# Designing a minibinder against a cupin

The target is a cupin from a Porticoccaceae bacterium.

Target sequence: MQVINLNEKFNLFSEQWSPKIIATLNDHHFKVAKIQGEFVSHKHEDSDEAFIVLKGEMFIESPEQTIKIQEGEMCVVDKNTIHKPFALSECWIMLVELAGTVNTGDSNSANLESTAGSKI

Starting binder sequence: MSSKDEKKVFDVMEELGYKGFQGFAFKDGLLTMQFSADYEQFPSGSKEEIHERLAERIPELADIRIKVVFR

All structures and outcomes here are computed predictions, and none has been tested by experiment.

## E6→N/Q34→M/R71→N

In the binder's first helix, E6 lies against the target's T66 and F86, hydrogen-bonds to T66, and sits near the like charge of E61. Binder strand residues Q34 and R71 only graze the target's Q65.

The predicted verdict on this mutant is reduced binding, so the starting design remains the running best. N6 hydrogen-bonds to the target's E61 but leaves T66 and F86, while M34 settles against Q65. The salt bridges from binder K7 to target E57 and from binder E14 to target K68 both disappear, which may outweigh the new contacts.

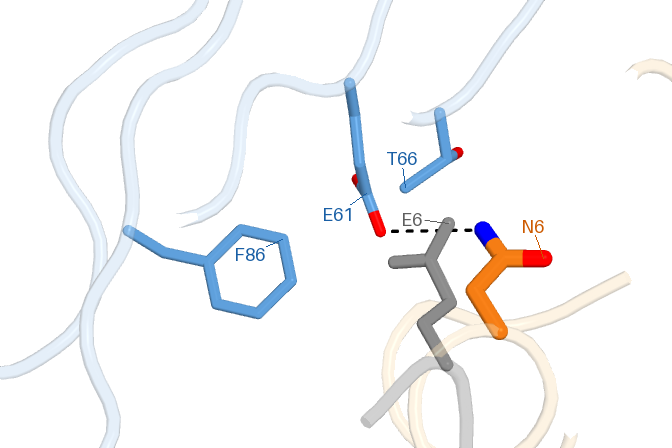
E6→N near the target's E61, T66 and F86, with the old side chain gray, the new one orange and target residues blue. Dashes in these pictures mark polar contacts in a single prediction; the description keeps to bonds found in a majority of the models.

## E6→I

This replacement changes only the binder's E6, the acid beside the target's E61, T66 and F86.

E6→I appears to improve predicted binding, and it is carried forward. I6 gives up the hydrogen bond but rests against all three target residues. It probably helps by removing the repulsion with E61 and offering F86 a nonpolar neighbor.

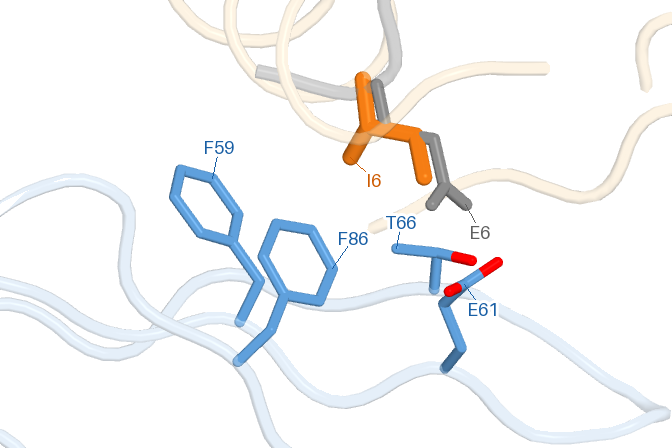
E6→I with the target's F59, E61, T66 and F86.

## K4→R/E14→A/F24→W

On the binder's helix, K4 brushes the target's L88 and E14 forms a salt bridge with K68. In the binder's first strand, F24 lies against the target's T66 and shares a backbone hydrogen bond with it.

In the model, this combination seems to hurt binding badly. W24 keeps its predecessor's contacts, but R4 and A14 make no lasting ones. The missing salt bridge is a plausible cause, though no replacement is tested alone.

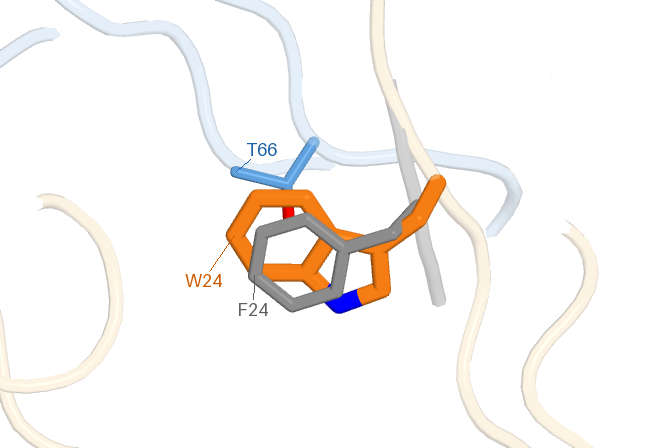
F24→W beside the target's T66.

## I6→V/A25→V/R71→Y

The binder's I6 contacts the target's E61, T66 and F86. Binder A25 skims the target's E64 and Q65, while R71 has no stable partner there.

These replacements leave the binder's predicted hold far looser than that of the running best. The model cannot place the mutant reliably, so there are no contacts to tell us which change is responsible.

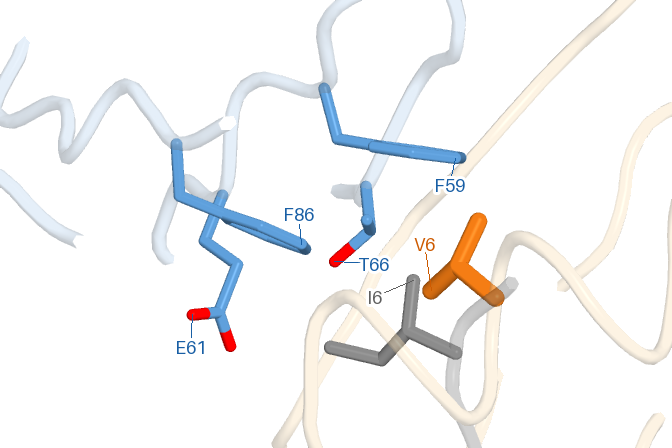
I6→V overlaid on the earlier pose, with the target's F59, E61, T66 and F86.

## F10→M

The ring of the binder's F10 extends from the helix to meet the target's F59, T66, I67 and K68.

The computed verdict on F10→M is greatly reduced binding, with no dependable placement on the target. Methionine is also hydrophobic, so this site probably needs the shape of a broad, rigid ring as well.

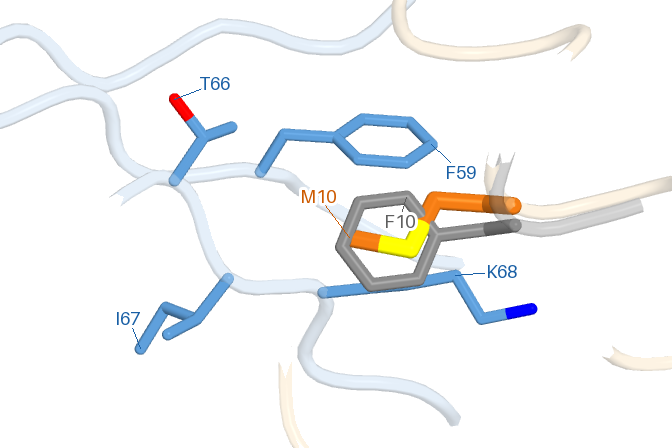
F10→M overlaid on the earlier pose, with the target's F59, T66, I67 and K68.

## S3→L/I6→N/G23→N

The binder's S3 hydrogen-bonds to the target's E38 and touches F86, as does not only the serine but also the neighboring nonpolar face of the helix, where I6 lies against E61, T66 and F86. Binder G23, in the first strand, barely reaches the target's T66 and I67.

This mutant appears to impair predicted binding severely, and its position becomes uncertain. Asparagine may again be too polar for position 6, although either other replacement could contribute.

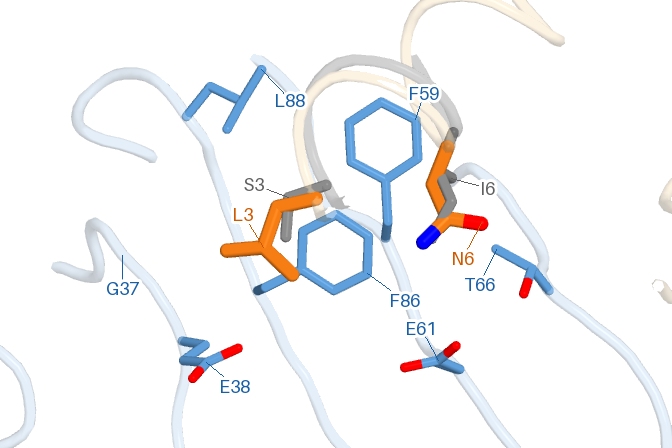
S3→L/I6→N with target residues including E38, E61, T66 and F86.

## S3→P/Q22→I/A25→N

The binder's S3 again gives up its hydrogen bond to the target's E38. Binder strand residues Q22 and A25 have only faint contacts, Q22 with the target's T66 to K68 and A25 with E64 and Q65.

The set seems to help predicted binding and becomes the running best. P3 nestles against the target's E38 and F86, N25 meets E64, and I22 stays peripheral. Binder I6 now reaches target F59, and binder Q34 hydrogen-bonds to target Q65. Proline often suits the start of a helix and may help seat this one, but the credit belongs to the group.

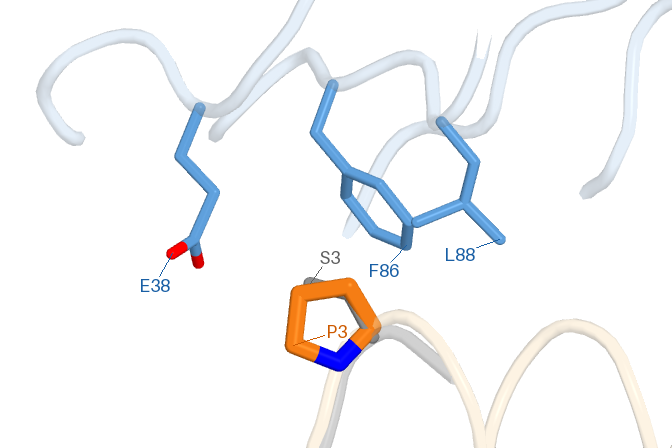
S3→P with the target's E38, F86 and L88.

## I6→E/F10→I/F24→M/N25→Q

Together, the binder's I6 and F10 cover the target's F59, E61, T66 to K68, and F86. Binder F24 pairs with the target's T66, and N25 touches E64.

The binder's modelled hold ends up much looser than in the running best, with no trustworthy arrangement. Restoring the acid at position 6 and removing the ring at 10 probably both cost something, since each repeats a feature disfavored in a single-replacement comparison.

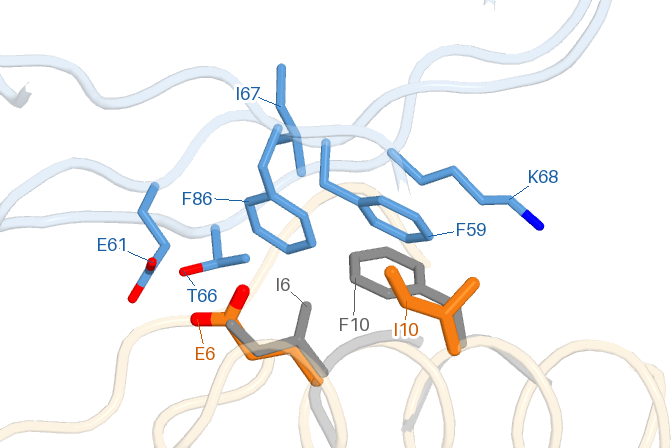
I6→E/F10→I overlaid on the earlier pose, with target residues including F59, E61, K68 and F86.

## K7→Y

The binder's K7 lays its chain along the target's F59 and L88 and ends in a salt bridge with E57.

The predicted verdict on K7→Y is sharply reduced binding. Y7 touches the target's F59, F86 and L88 and hydrogen-bonds to the L88 backbone. However, the salt bridge is gone, and binder I6 loses target F59 and E61. The new contacts apparently cannot make up for the lost charge pair and the disturbed neighbor.

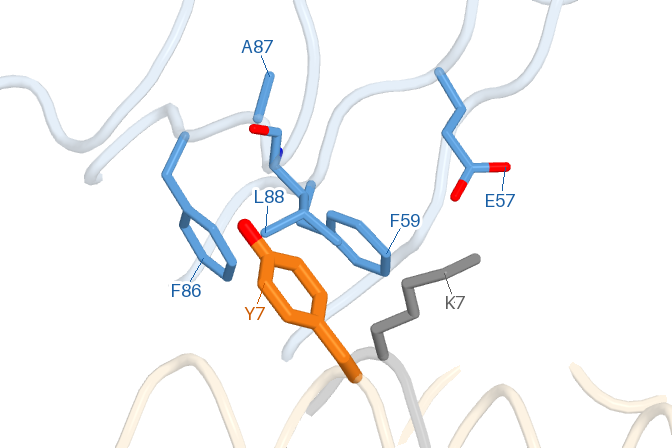
K7→Y with the target's E57, F59, F86, A87 and L88.

## F24→M

The binder's F24 meets the target's T66 through both its side chain and its backbone.

F24→M appears to impair binding in the model. The backbone hydrogen bond survives, but M24 no longer lies against T66. Binder I6, F10 and Q34 also lose contacts, and binder D11 approaches the like charge of target E57. This suggests that position 24 influences how the whole binder sits.

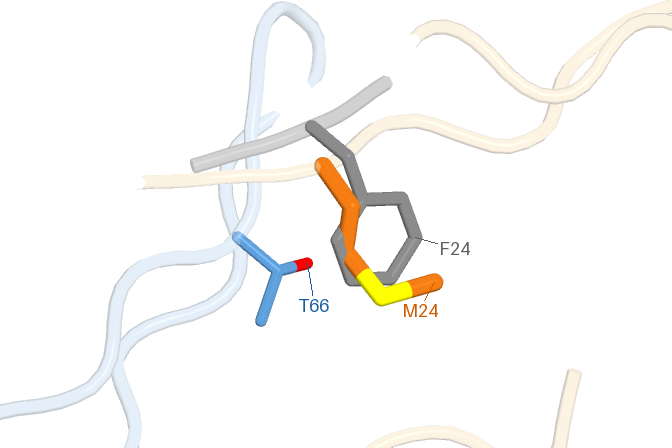
F24→M beside the target's T66.

## F10→Y

This replacement adds a hydroxyl to the binder's ring that faces the target's F59, T66, I67 and K68.

F10→Y seems to hurt predicted binding, though the complex stays well defined. Y10 still lies against the target's F59, I67 and K68, and it hydrogen-bonds to the backbone of T66 and K68. Those bonds may not repay the cost of stripping water from the hydroxyl.

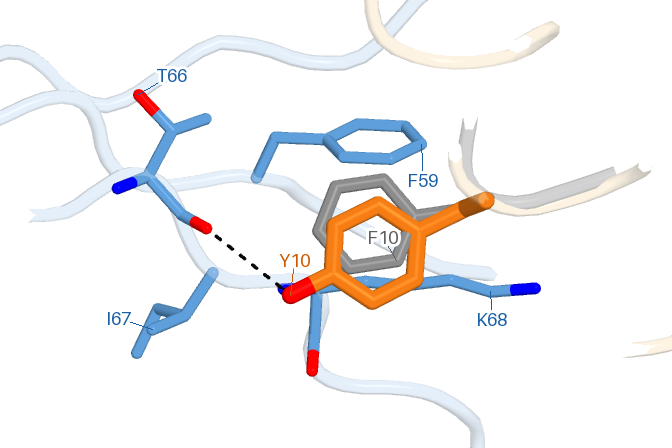
F10→Y with the target's F59, T66, I67 and K68.

## P3→G/I6→A/F10→L/I22→M

The binder's P3, I6 and F10 line one face of the helix, spanning the target's E38, F86, F59 and K68. Binder I22 lightly brushes the target's Q65 to I67.

Compared with the running best, the expected hold is far looser, and the model finds no convincing placement. Shrinking all three helix side chains probably removes too much nonpolar surface.

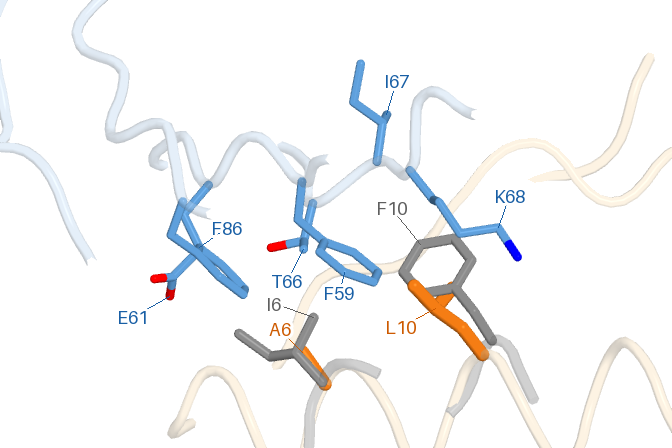
I6→A/F10→L overlaid on the earlier pose, with target residues including F59, T66, K68 and F86.

## K7→N/I22→V/F24→L

The binder's K7 supplies the salt bridge to the target's E57. Binder I22 sits at the edge of the interface, and F24 rests on the target's T66.

The computed verdict is much weaker binding. N7 still touches the target's F59 and L88 but cannot form the salt bridge. V22 gains a backbone hydrogen bond with target K68, while L24 keeps only its backbone bond to T66. Binder F10 also slips off target T66 and I67. Losing the lysine is a likely factor, given K7→Y.

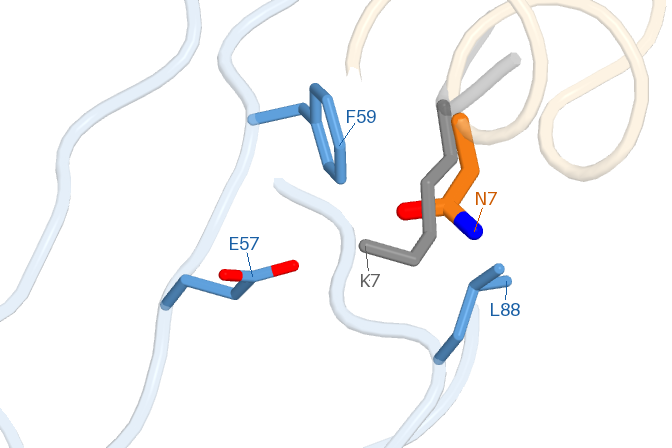
K7→N with the target's E57, F59 and L88.

## I6→T/K7→E/N25→D

The binder's I6 touches the target's F59, E61, T66 and F86. Binder K7 pairs with target E57, and binder N25 lies beside target E64.

This mutant appears to impair predicted binding heavily. E7 turns the attraction to the target's E57 into repulsion, D25 puts another acid beside E64, and T6 retains only F59 and F86. Binder E14 loses its bridge to target K68 too. Added negative charge probably suits this acidic surface poorly.

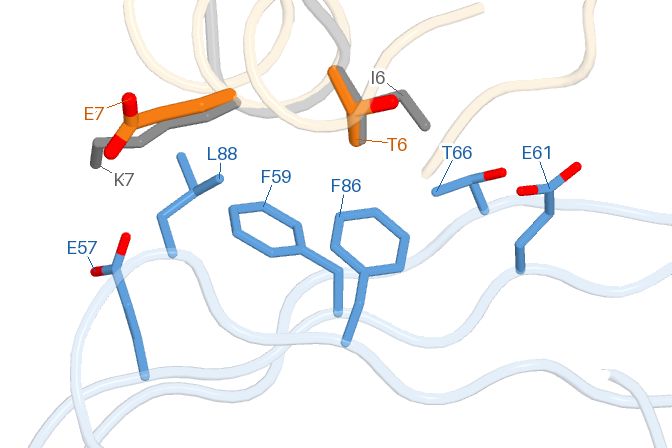
I6→T/K7→E with target residues including E57, F59, E61 and F86.

## P3→N/I6→V/K7→G

All three replacements fall in the binder's helix. P3 meets the target's E38 and F86, I6 spans F59, E61, T66 and F86, and K7 reaches E57, F59 and L88.

By the prediction, the trio seems to hurt binding. V6 keeps only the target's F59 and F86, and G7 has no side chain for the salt bridge. N3 hydrogen-bonds to the target's E38 and K84, which may explain why the loss is milder than in the other mutants lacking K7.

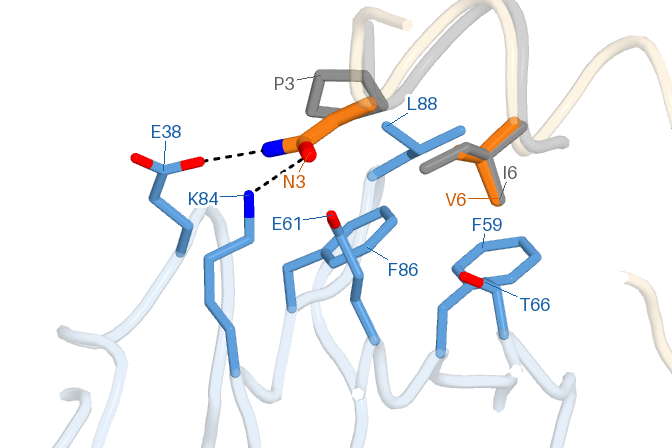
P3→N/I6→V with target residues including E38, F59, K84 and F86.

## K4→Q/G23→A/F24→L/Q34→I

The binder's K4 touches the target's L88, G23 skims T66 and I67, and F24 pairs with T66. Binder Q34 hydrogen-bonds to the target's Q65 and the backbone of E64.

These replacements leave the predicted hold tighter than that of the running best, and all are carried forward. Q4 keeps the contact with target L88, A23 gains one with Q65, and L24 meets T66 through both backbone and side chain. I34 gives up the hydrogen bonds, and binder I6 and F10 lose target E61 and T66 respectively.

The contacts do not fully explain the gain, though alanine may stiffen the strand. F24→L also occurs in a much poorer mutant, so its value may depend on its companions.

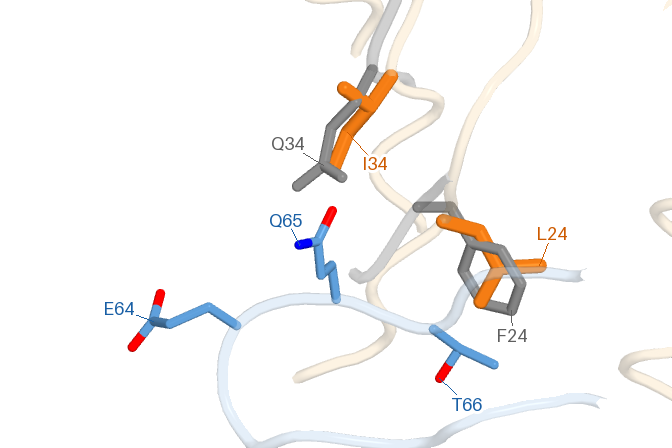
F24→L/Q34→I with the target's E64, Q65 and T66.

## F10→L/A23→V/R71→K

The binder's F10 now lies against the target's F59, I67 and K68. Binder A23 touches the target's Q65, to which binder R71 hydrogen-bonds.

The predicted verdict is greatly reduced binding, and the model cannot settle on a placement. As with every other mutant lacking a ring at position 10, that loss is a likely cause, although V23 and K71 may add to it.

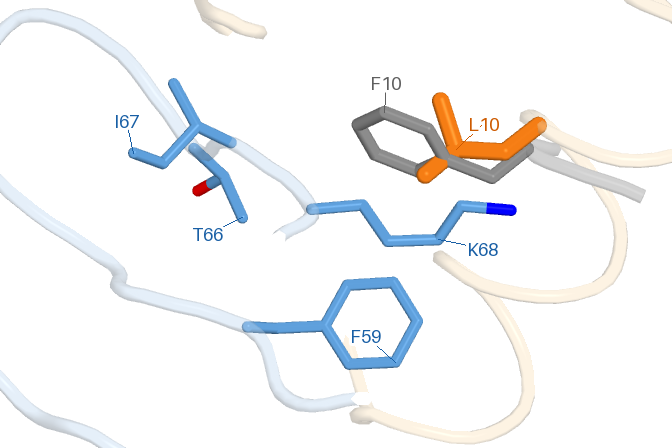
F10→L overlaid on the earlier pose, with the target's F59, T66, I67 and K68.

## A23→T

The binder's A23 presents a methyl group to the target's Q65, right beside the backbone pairing of binder L24 with target T66.

A23→T appears to impair modelled binding severely. T23 keeps the contact with the target's Q65 and adds a hydrogen bond to the T66 backbone, but L24's side chain comes away from T66. The branched residue may crowd the junction between the strands.

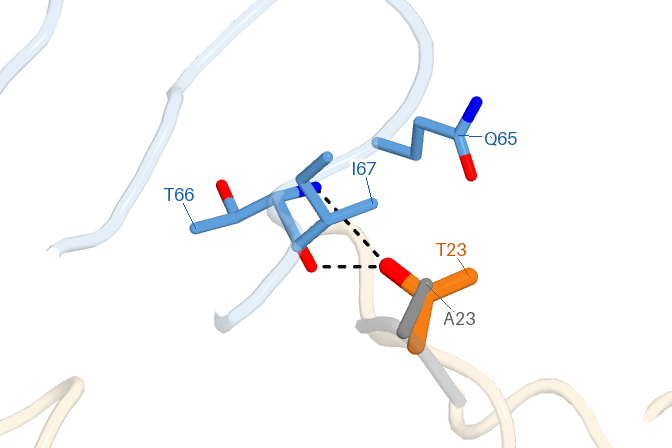
A23→T with the target's Q65, T66 and I67.

## What this target wants from a binder

The best design overall carries S3→P/K4→Q/E6→I/Q22→I/G23→A/F24→L/A25→N/Q34→I. It is predicted to bind far better than the starting design, with a confidently modelled interface.

Final binder sequence: MSPQDIKKVFDVMEELGYKGFIALNFKDGLLTMIFSADYEQFPSGSKEEIHERLAERIPELADIRIKVVFR

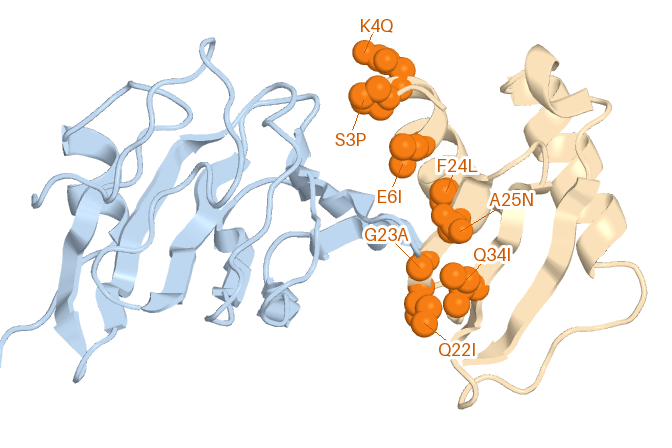
The final complex, with the target pale blue, the binder pale orange and side chains that differ from the start as orange spheres.

The predictions favor a binder helix that covers the target's F59 and F86 with nonpolar side chains. Position 10 does best as phenylalanine, against the target's F59, I67 and K68. Isoleucine beats glutamate at position 6, and proline at 3 fits against the target's E38 and F86, though it is only tested in a group.

Charge pairs flank this patch. Every replacement of the binder's K7, which bridges to target E57, accompanies weaker predicted binding. The bridge from binder E14 to target K68 also looks worth keeping, on less direct evidence.

The binder's first strand pairs with the target's T66 through the backbone of position 24. The predictions favor a small residue at 23 and a hydrophobic side chain at 24 that stays against T66, here leucine. Binder N25 and R71 add contacts around the target's E64 and Q65.

The changes to avoid, by these predictions, are removing the ring at 10, placing acids near the target's E57 or E61, and enlarging position 23 beyond alanine. An extra hydrogen bond is no guarantee of progress: Y7, Y10 and T23 each add one to the target's backbone, and each lowers predicted binding.